# Designing an antibody Fv against a YgiT-type zinc finger protein

The target is a YgiT-type zinc finger domain-containing protein from Bacillota, possibly a single domain of it.

Target: MCNACFNDGKIESTTTFTVEYKECIIVIKNVPCFECQICGEVTFTDEVSAKLEKLIDTAKIIMQDISVIDYNKAA

Starting Fv, numbered sequentially along each chain: VH: QVQLQQSGSELVRPGASVKLSCKASGYDSSIPVLHWVKQRPGQGLEWIGTILSALNETYYDEKFKNKATLTVDTSSSTAFMQLSSLTSEDSAVYFCTRVIFNSGNDEIYVYWGQGTLVTVSA VL: QAVVTQESALTTSPGETVTLTCRSSTGADLRGYSVNWVQEKPDHFFTGLIGDTNNRQPGVPARFSGSLIGHKAALTITGAQTEDESVYFCALERDGLEVFGGGTKLTVL

In silico complex, binder last:
Amino acid sequence: MCNACFNDGKIESTTTFTVEYKECIIVIKNVPCFECQICGEVTFTDEVSAKLEKLIDTAKIIMQDISVIDYNKAA
Amino acid sequence: QVQLQQSGSELVRPGASVKLSCKASGYDSSIPVLHWVKQRPGQGLEWIGTILSALNETYYDEKFKNKATLTVDTSSSTAFMQLSSLTSEDSAVYFCTRVIFNSGNDEIYVYWGQGTLVTVSA
Amino acid sequence: QAVVTQESALTTSPGETVTLTCRSSTGADLRGYSVNWVQEKPDHFFTGLIGDTNNRQPGVPARFSGSLIGHKAALTITGAQTEDESVYFCALERDGLEVFGGGTKLTVL
Repeated sequence: MCNACFNDGKIESTTTFTVEYKECIIVIKNVPCFECQICGEVTFTDEVSAKLEKLIDTAKIIMQDISVIDYNKAA
Repeated sequence: QVQLQQSGSELVRPGASVKLSCKASGYDSSIPVLHWVKQRPGQGLEWIGTILSALNETYYDEKFKNKATLTVDTSSSTAFMQLSSLTSEDSAVYFCTRVIFNSGNDEIYVYWGQGTLVTVSA
Repeated sequence: QAVVTQESALTTSPGETVTLTCRSSTGADLRGYSVNWVQEKPDHFFTGLIGDTNNRQPGVPARFSGSLIGHKAALTITGAQTEDESVYFCALERDGLEVFGGGTKLTVL
């Protein structure tokens, strides 16, 4: 369950994922995740990880100083 | 590798509309960032607009906001540009270009379609 | 709307090193831009050479390199060949927008 503390108490949650790339800040809000109630470890499903990666790659191409993307409003 | 296949040439009358297509195929057919570019004979390249498919956003150069409409069908990996109210000024070769980010080495590559000739003639 | 400036024409000889430049008319620092270089061969055949200022694309000969010096982007061909005779465009990309330079006609004699 939890890889850090082997606790099976993870719950469904959302998190904000932030990446710095060159001089740009990329913020992905409302990313679905599972959070360990003991240590706070966050994990993503394969589907969520794939979408998150696609959003981040797109933002890296755009080269905006600050990108704020809502995971739920993106395609 | 990555291929962009554009629709065939168009011969259209003034005042009509035309819809051009650009299909990504091959190894990776996703379309994260796609530009449309115009080239008239003896002239350079003009950027028309950009589709950001993952973000559901489109950007247009001011000159083309009332001329071009950009859409994408992600299930078929095909981007479209509709040109409306055609005049002789719209006679040109139109290109789609695809920008990708290679996460394996953090590099950006740009691929060009073969172009579509549009001729506006009475 | 920035104007992107390139040399209109350059002439070199086989084996020589030639540098093509690209700059914004406003003098803006190009470090905040992604600069792409594309080659146009006869009959509107465009091939991407360099992405993101210095990312040589797969299949592009090693003699092509990209760099950024202050307010200019540069495409350097080290050891030019006769087949390099072409028109070369740069494009500046930022905020999802793209602006092309006017293109440089390179002649290799």

Every structure and binding outcome here is a prediction, and none has been measured.

## Trial 1

What do VH V99T and F101H do alongside VL Q57T and D95N?

The modelled interaction gets weaker, so the starting Fv remains the best design so far. In CDR-H3, VH H101 hydrogen-bonds to target D57 but gives up the phenylalanine's packing on target Y21. VH T99 still meets target I61, now bringing a hydroxyl to a greasy side chain. VL N95 loses target Q64, and VL T57 makes no lasting contact. Reduced hydrophobic packing may be the cost.

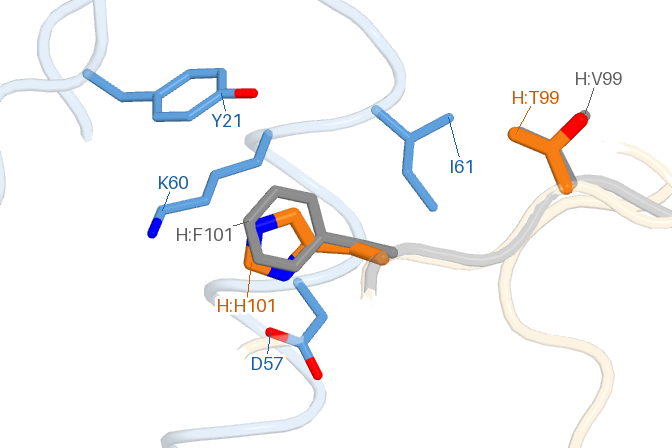
VH F101H and V99T with target Y21, D57, K60 and I61, with old side chains gray, new ones orange and target residues blue. In every panel, a dashed line is a polar contact in that particular model; the text follows the consensus of the predictions, so the two can differ.

## Trial 2

How does VL respond to Y33F, S34D and D95E?

Predicted binding is essentially unchanged, and the swaps are dropped. The two CDR-L1 positions at most graze the target. In CDR-L3, VL E95 keeps aspartate's packing on target Q64 and its backbone hydrogen bond to target I62, though VL G96 loses its own.

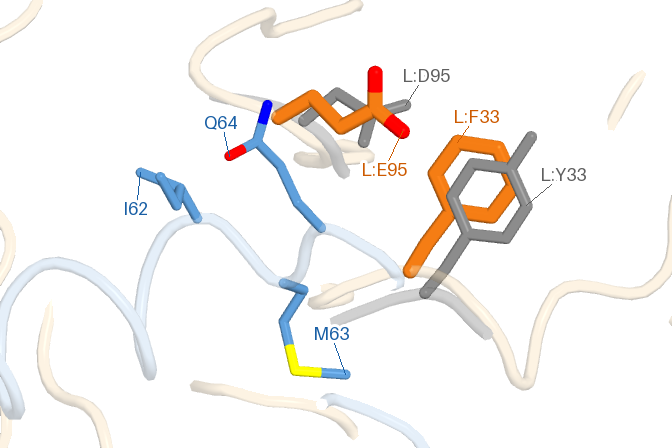
VL D95E and Y33F with target I62, M63 and Q64.

## Trial 3

What follows from VH I108L with VL Y33F, D52E and D95Y?

This set is predicted to be damaging. VH L108 still packs on target I61, and VL E52 keeps the salt bridge to target K22. VL Y95 adds packing on target M63, but its neighbours VL R94 and G96 lose hydrogen bonds to the target backbone. The larger ring may unsettle CDR-L3.

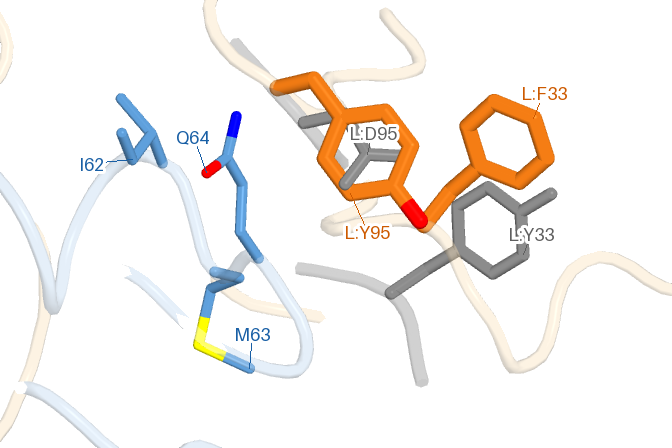
VL D95Y and Y33F with target I62, M63 and Q64.

## Trial 4

What happens with VH L52F and F101Y plus VL G32R and R94G?

The combination is predicted to be tolerated, with no gain to keep. VL R94's salt bridge to target D65 disappears, but VL R32 supplies one from CDR-L1, possibly compensating. VH F52 adds packing on target T58. VH Y101 hydrogen-bonds to target K60 while losing target Y21 and I61.

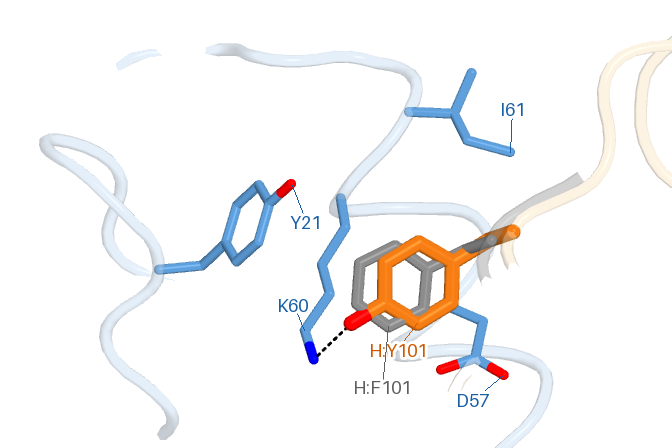
VH F101Y with target Y21, D57, K60 and I61.

## Trial 5

Do VH P32F, A54T and L55I, with VL D52G, change the picture?

Modelled binding stays about level. VH F32 and T54 reach target K54 on the helix, and the threonine hydrogen-bonds to target T58. VH I55 keeps target I69 but loses T58. VL G52 gives up the salt bridge to target K22, so that pairing seems dispensable here.

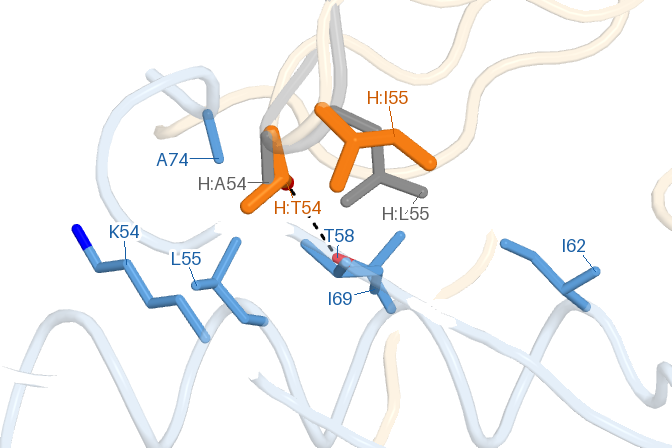
VH A54T and L55I with target K54, T58 and I69.

## Trial 6

How do VH L55Q and S103T fare with VL G32D?

The Fv is predicted to bind more weakly, although VH T103 gains a hydrogen bond to target D57. VH Q55 puts a polar amide where leucine packed on target T58 and I69. VL D32 sits near target E23, and VL D95 now lies near target D65. Charge repulsion and the misplaced amide are both plausible causes.

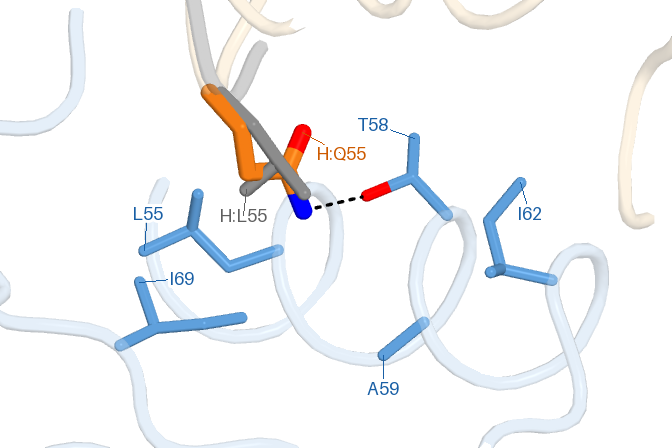
VH L55Q with target L55, T58, A59, I62 and I69.

## Trial 7

What if VH F101H and VL D95N come with VH P32L?

The modelled interaction holds steady. VH H101 again trades target Y21 for a hydrogen bond to D57, VL N95 retains target Q64, and VH L32 reaches target K54. This shifts suspicion in trial 1 toward VH V99T or VL Q57T, unless the leucine offsets a loss.

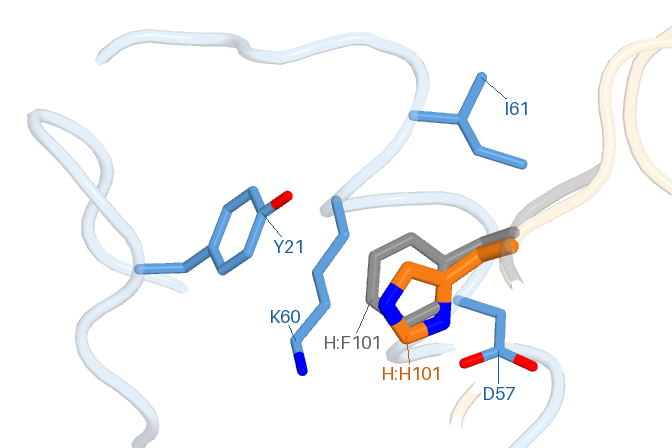
VH F101H with target Y21, D57, K60 and I61.

## Trial 8

What comes of VH L52Y, L55I and Y59V with VL Y33D?

These swaps are predicted to be tolerated but bring no advantage. In CDR-H2, VH Y52 covers target T58 as well as I62, and VH I55 preserves leucine's hydrophobic contacts. The other two positions were only skimming the target. VH F101 loses target Y21, perhaps cancelling the extra packing.

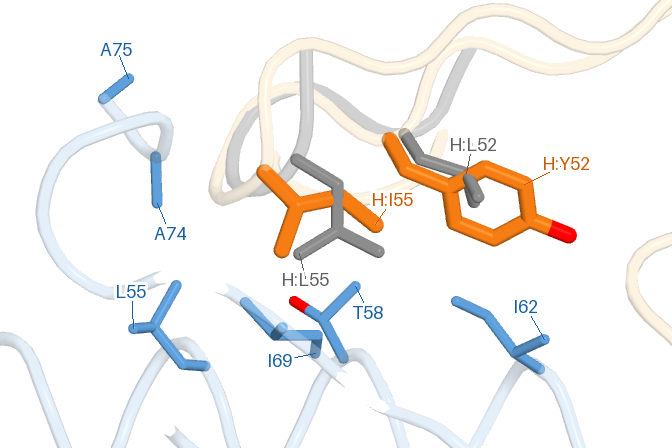
VH L55I and L52Y with target T58, I62 and I69.

## Trial 9

What is the effect of VH L55F and I108Y with VL D52Y and G96F?

The modelled interaction gets much weaker. The rings add contacts, with VH F55 reaching target L55, A59 and I62, and VH Y108 reaching target K60. However, the salt bridge to target K22 goes, and VL positions 94 to 96 all lose their hydrogen bonds to the target backbone. Bulk probably disrupts the close approach of CDR-L3.

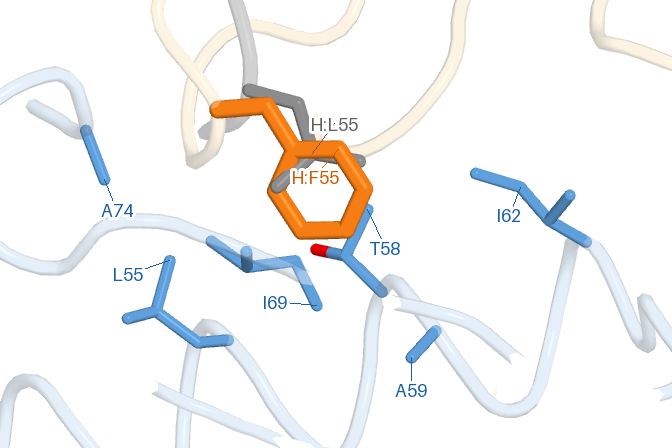
VH L55F with target L55, T58, A59, I62 and I69.

## Trial 10

Where do VH I108F and VL G32F, S34W and G96W lead?

They are predicted to be damaging. VL W34 packs on target Y21, K22, I61 and M63 and hydrogen-bonds to the helix backbone. VL F32 and W96 also add packing, while VH F108 loosens from target I61. The contacts offer little explanation for the decline.

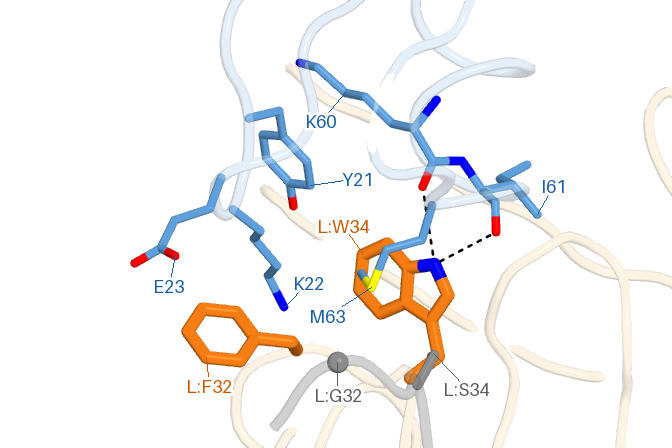
VL S34W and G32F with target Y21, K22, E23, I61 and M63.

## Trial 11

How do VH L52N and VL Y33R and D52E work together?

Predicted binding weakens. VL E52 keeps its salt bridge to target K22 and adds a hydrogen bond to Y21, while VL R33 finds no partner. VH N52 loses leucine's packing on target I62. A polar amide may be poorly suited to this hydrophobic spot.

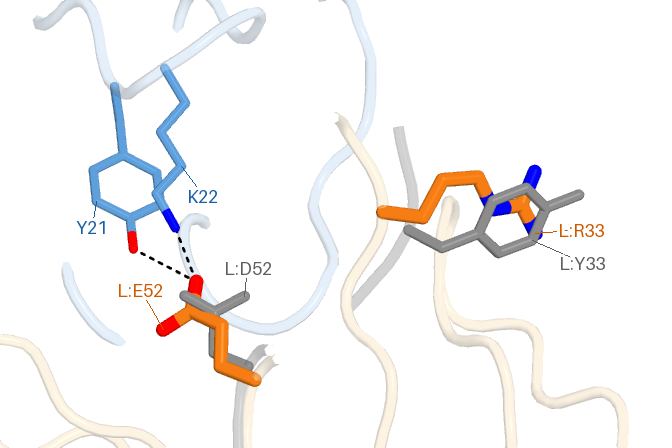
VL D52E and Y33R with target Y21 and K22.

## Trial 12

What about VH P32S and L55P with VL D95S and G96S?

The design is predicted to bind more weakly. Both VL serines keep their backbone bonds to target I62, though packing on target Q64 goes. VH P55 loses target T58, and neighbouring VH A54 loses its backbone bond to target A75. Proline's rigidity may distort CDR-H2.

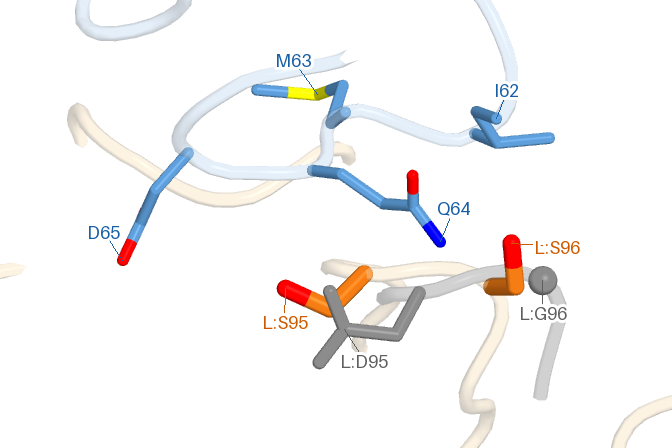
VL D95S and G96S with target I62, M63, Q64 and D65.

## Trial 13

What do VH I100S and VL R94G and G96A change?

There is no appreciable change in modelled binding, so the starting Fv is still the best design so far. VH position 100 only brushes target I61 either way. VL A96 keeps its backbone bond to target I62 and packs against it. VL G94 loses the salt bridge to target D65, with new hydrogen bonds from VH S103 and VL D95 perhaps compensating.

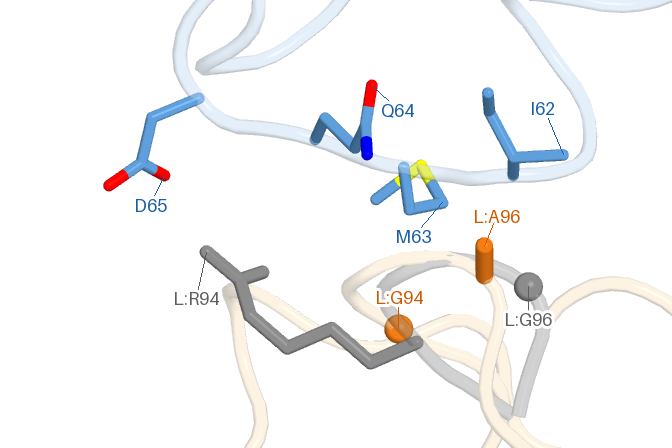
VL R94G and G96A with target I62, M63, Q64 and D65.

## Trial 14

How do VH D28N, I31H and L34I perform with VL Q57V?

The modelled interaction gets stronger, and all four swaps enter the best design so far. Only VH H31 in CDR-H1 touches the target, packing on K54 and A75 where isoleucine made no lasting contact. VH L52 and L55 pack more broadly on the helix, although VH V99 and I108 leave target I61. Histidine is a plausible contributor, but the other swaps could act through loop shape.

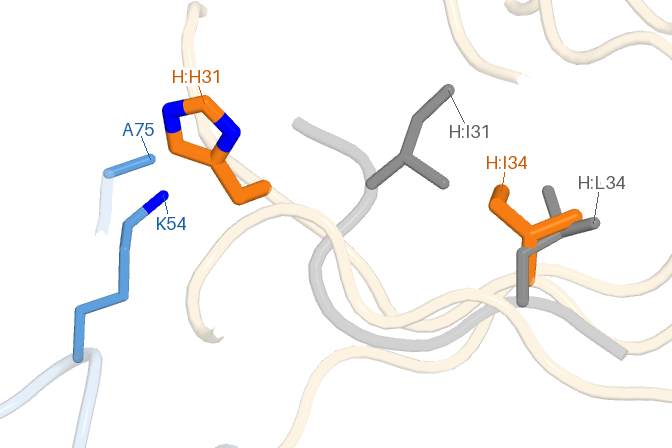
VH I31H and L34I with target K54 and A75, with the old binder laid onto the new pose.

## Trial 15

On this background, what do VH A54W and VL D52V, D95E and G96N do?

They are predicted to be severely damaging. No reliable bound arrangement emerges, so new contacts cannot be read. VH A54 sat against target T58 and A75, where tryptophan may not fit. VL V52 also cannot reproduce aspartate's polar bonds to target Y21 and K22.

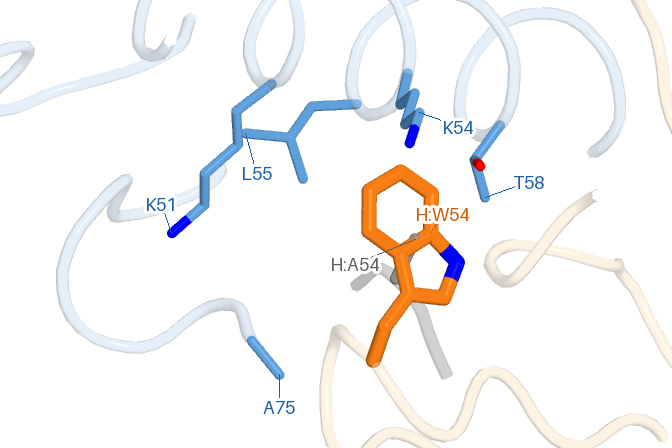
VH A54W with target K54, L55, T58 and A75.

## Trial 16

What results from VH P32L, L52A and I108E?

The Fv is predicted to bind more tightly, and this becomes the best design so far. None of the new side chains makes a firm contact, and VH A52 gives up packing on target T58 and I62. Elsewhere, VH N56 hydrogen-bonds to the target K73 backbone, VH S103 hydrogen-bonds to target E53, and VH V99 regains target I61. The loops may settle better, and VH E108 may suit the nearby positive charge of target K60. Lost packing alone now seems an unlikely explanation for trial 11.

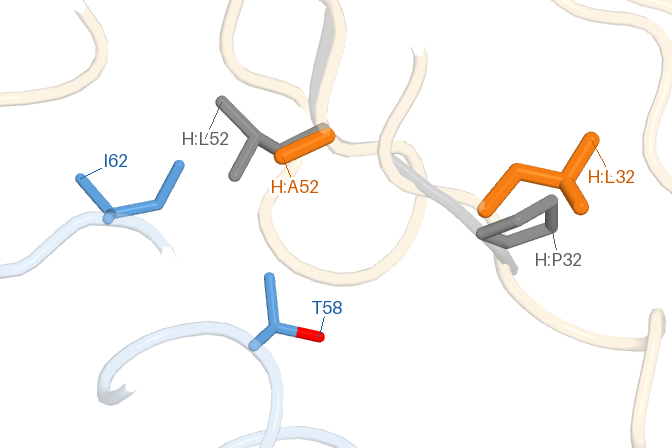
VH L52A and P32L with target T58 and I62.

## Trial 17

What is the outcome of VH H31D with VL E93G and D95S?

The set is predicted to be tolerated without improving anything, and is left behind. VH D31 keeps the packing on target K54 and adds a salt bridge, which may be worth little if exposed to water. VL G93 loses a glancing contact with target M63. VL S95 preserves the backbone bonds to target I62 and M63, which need no particular side chain.

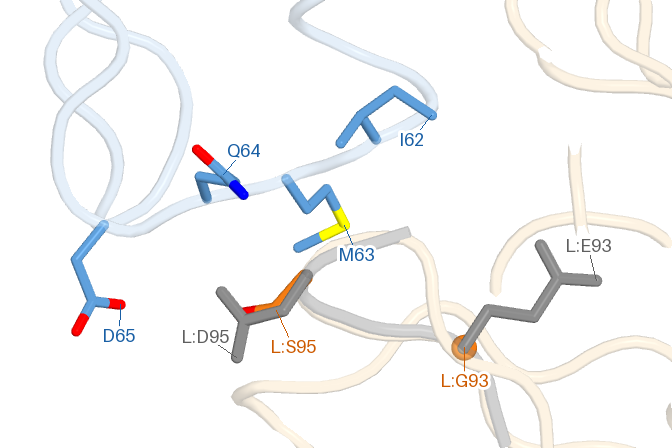
VL D95S and E93G with target I62, M63, Q64 and D65.

## Trial 18

How do VH A54P, Y59S and F101Y turn out?

The modelled interaction gets weaker. VH Y101 keeps all of phenylalanine's packing and hydrogen-bonds to target K60, but VH D106 loses its salt bridge to that lysine. VH S59 gives up target I62. VH P54 shifts from target T58 toward L55, and VH H31 leaves target K54. These losses may outweigh the gains.

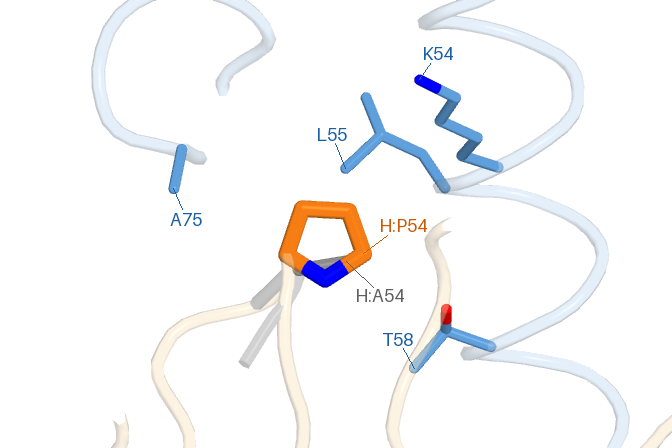
VH A54P with target K54, L55, T58 and A75.

## What this target wants

The best design overall comes from trial 16 and is predicted to bind far more tightly than the starting Fv. It carries VH D28N, I31H, P32L, L34I, L52A and I108E, plus VL Q57V.

Final Fv: VH: QVQLQQSGSELVRPGASVKLSCKASGYNSSHLVIHWVKQRPGQGLEWIGTIASALNETYYDEKFKNKATLTVDTSSSTAFMQLSSLTSEDSAVYFCTRVIFNSGNDEEYVYWGQGTLVTVSA VL: QAVVTQESALTTSPGETVTLTCRSSTGADLRGYSVNWVQEKPDHFFTGLIGDTNNRVPGVPARFSGSLIGHKAALTITGAQTEDESVYFCALERDGLEVFGGGTKLTVL

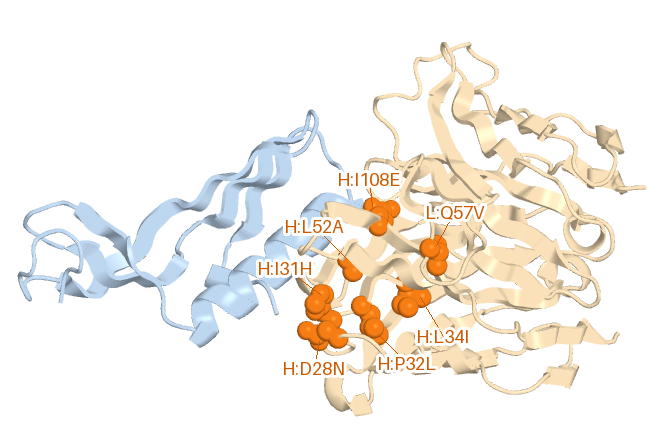
The final complex, with the target pale blue, the binder pale orange and side chains that differ from the start as orange spheres.

The predictions favor a hydrophobic centre on the target helix. VH V33, V99 and F101 cover target I61, VH Y59 meets target I62, and an aliphatic residue at VH 55 packs on target T58 and I69. A small residue at VH 54 bonds through its backbone to target A75, while VH H31 rests on target K54.

Around this centre, the models favor polar partners: VH S103 for target E53, VH N56 for the target K73 backbone, and VH D106 for target K60. VL D52 and R94 pair with target K22 and D65, though each can be lost in some combinations. VL positions 95 and 96 grip the backbone of target I62 and M63, with glycine or alanine suiting VL 96.

Because the swaps came in groups, the warnings are inferences. The predictions argue against large rings at VL 96 or VH 54, proline at VH 54 or 55, a polar amide at VH 52 or 55, and an acid near target E23. They also discourage adding bulk simply to make more contacts, especially where it costs backbone hydrogen bonds.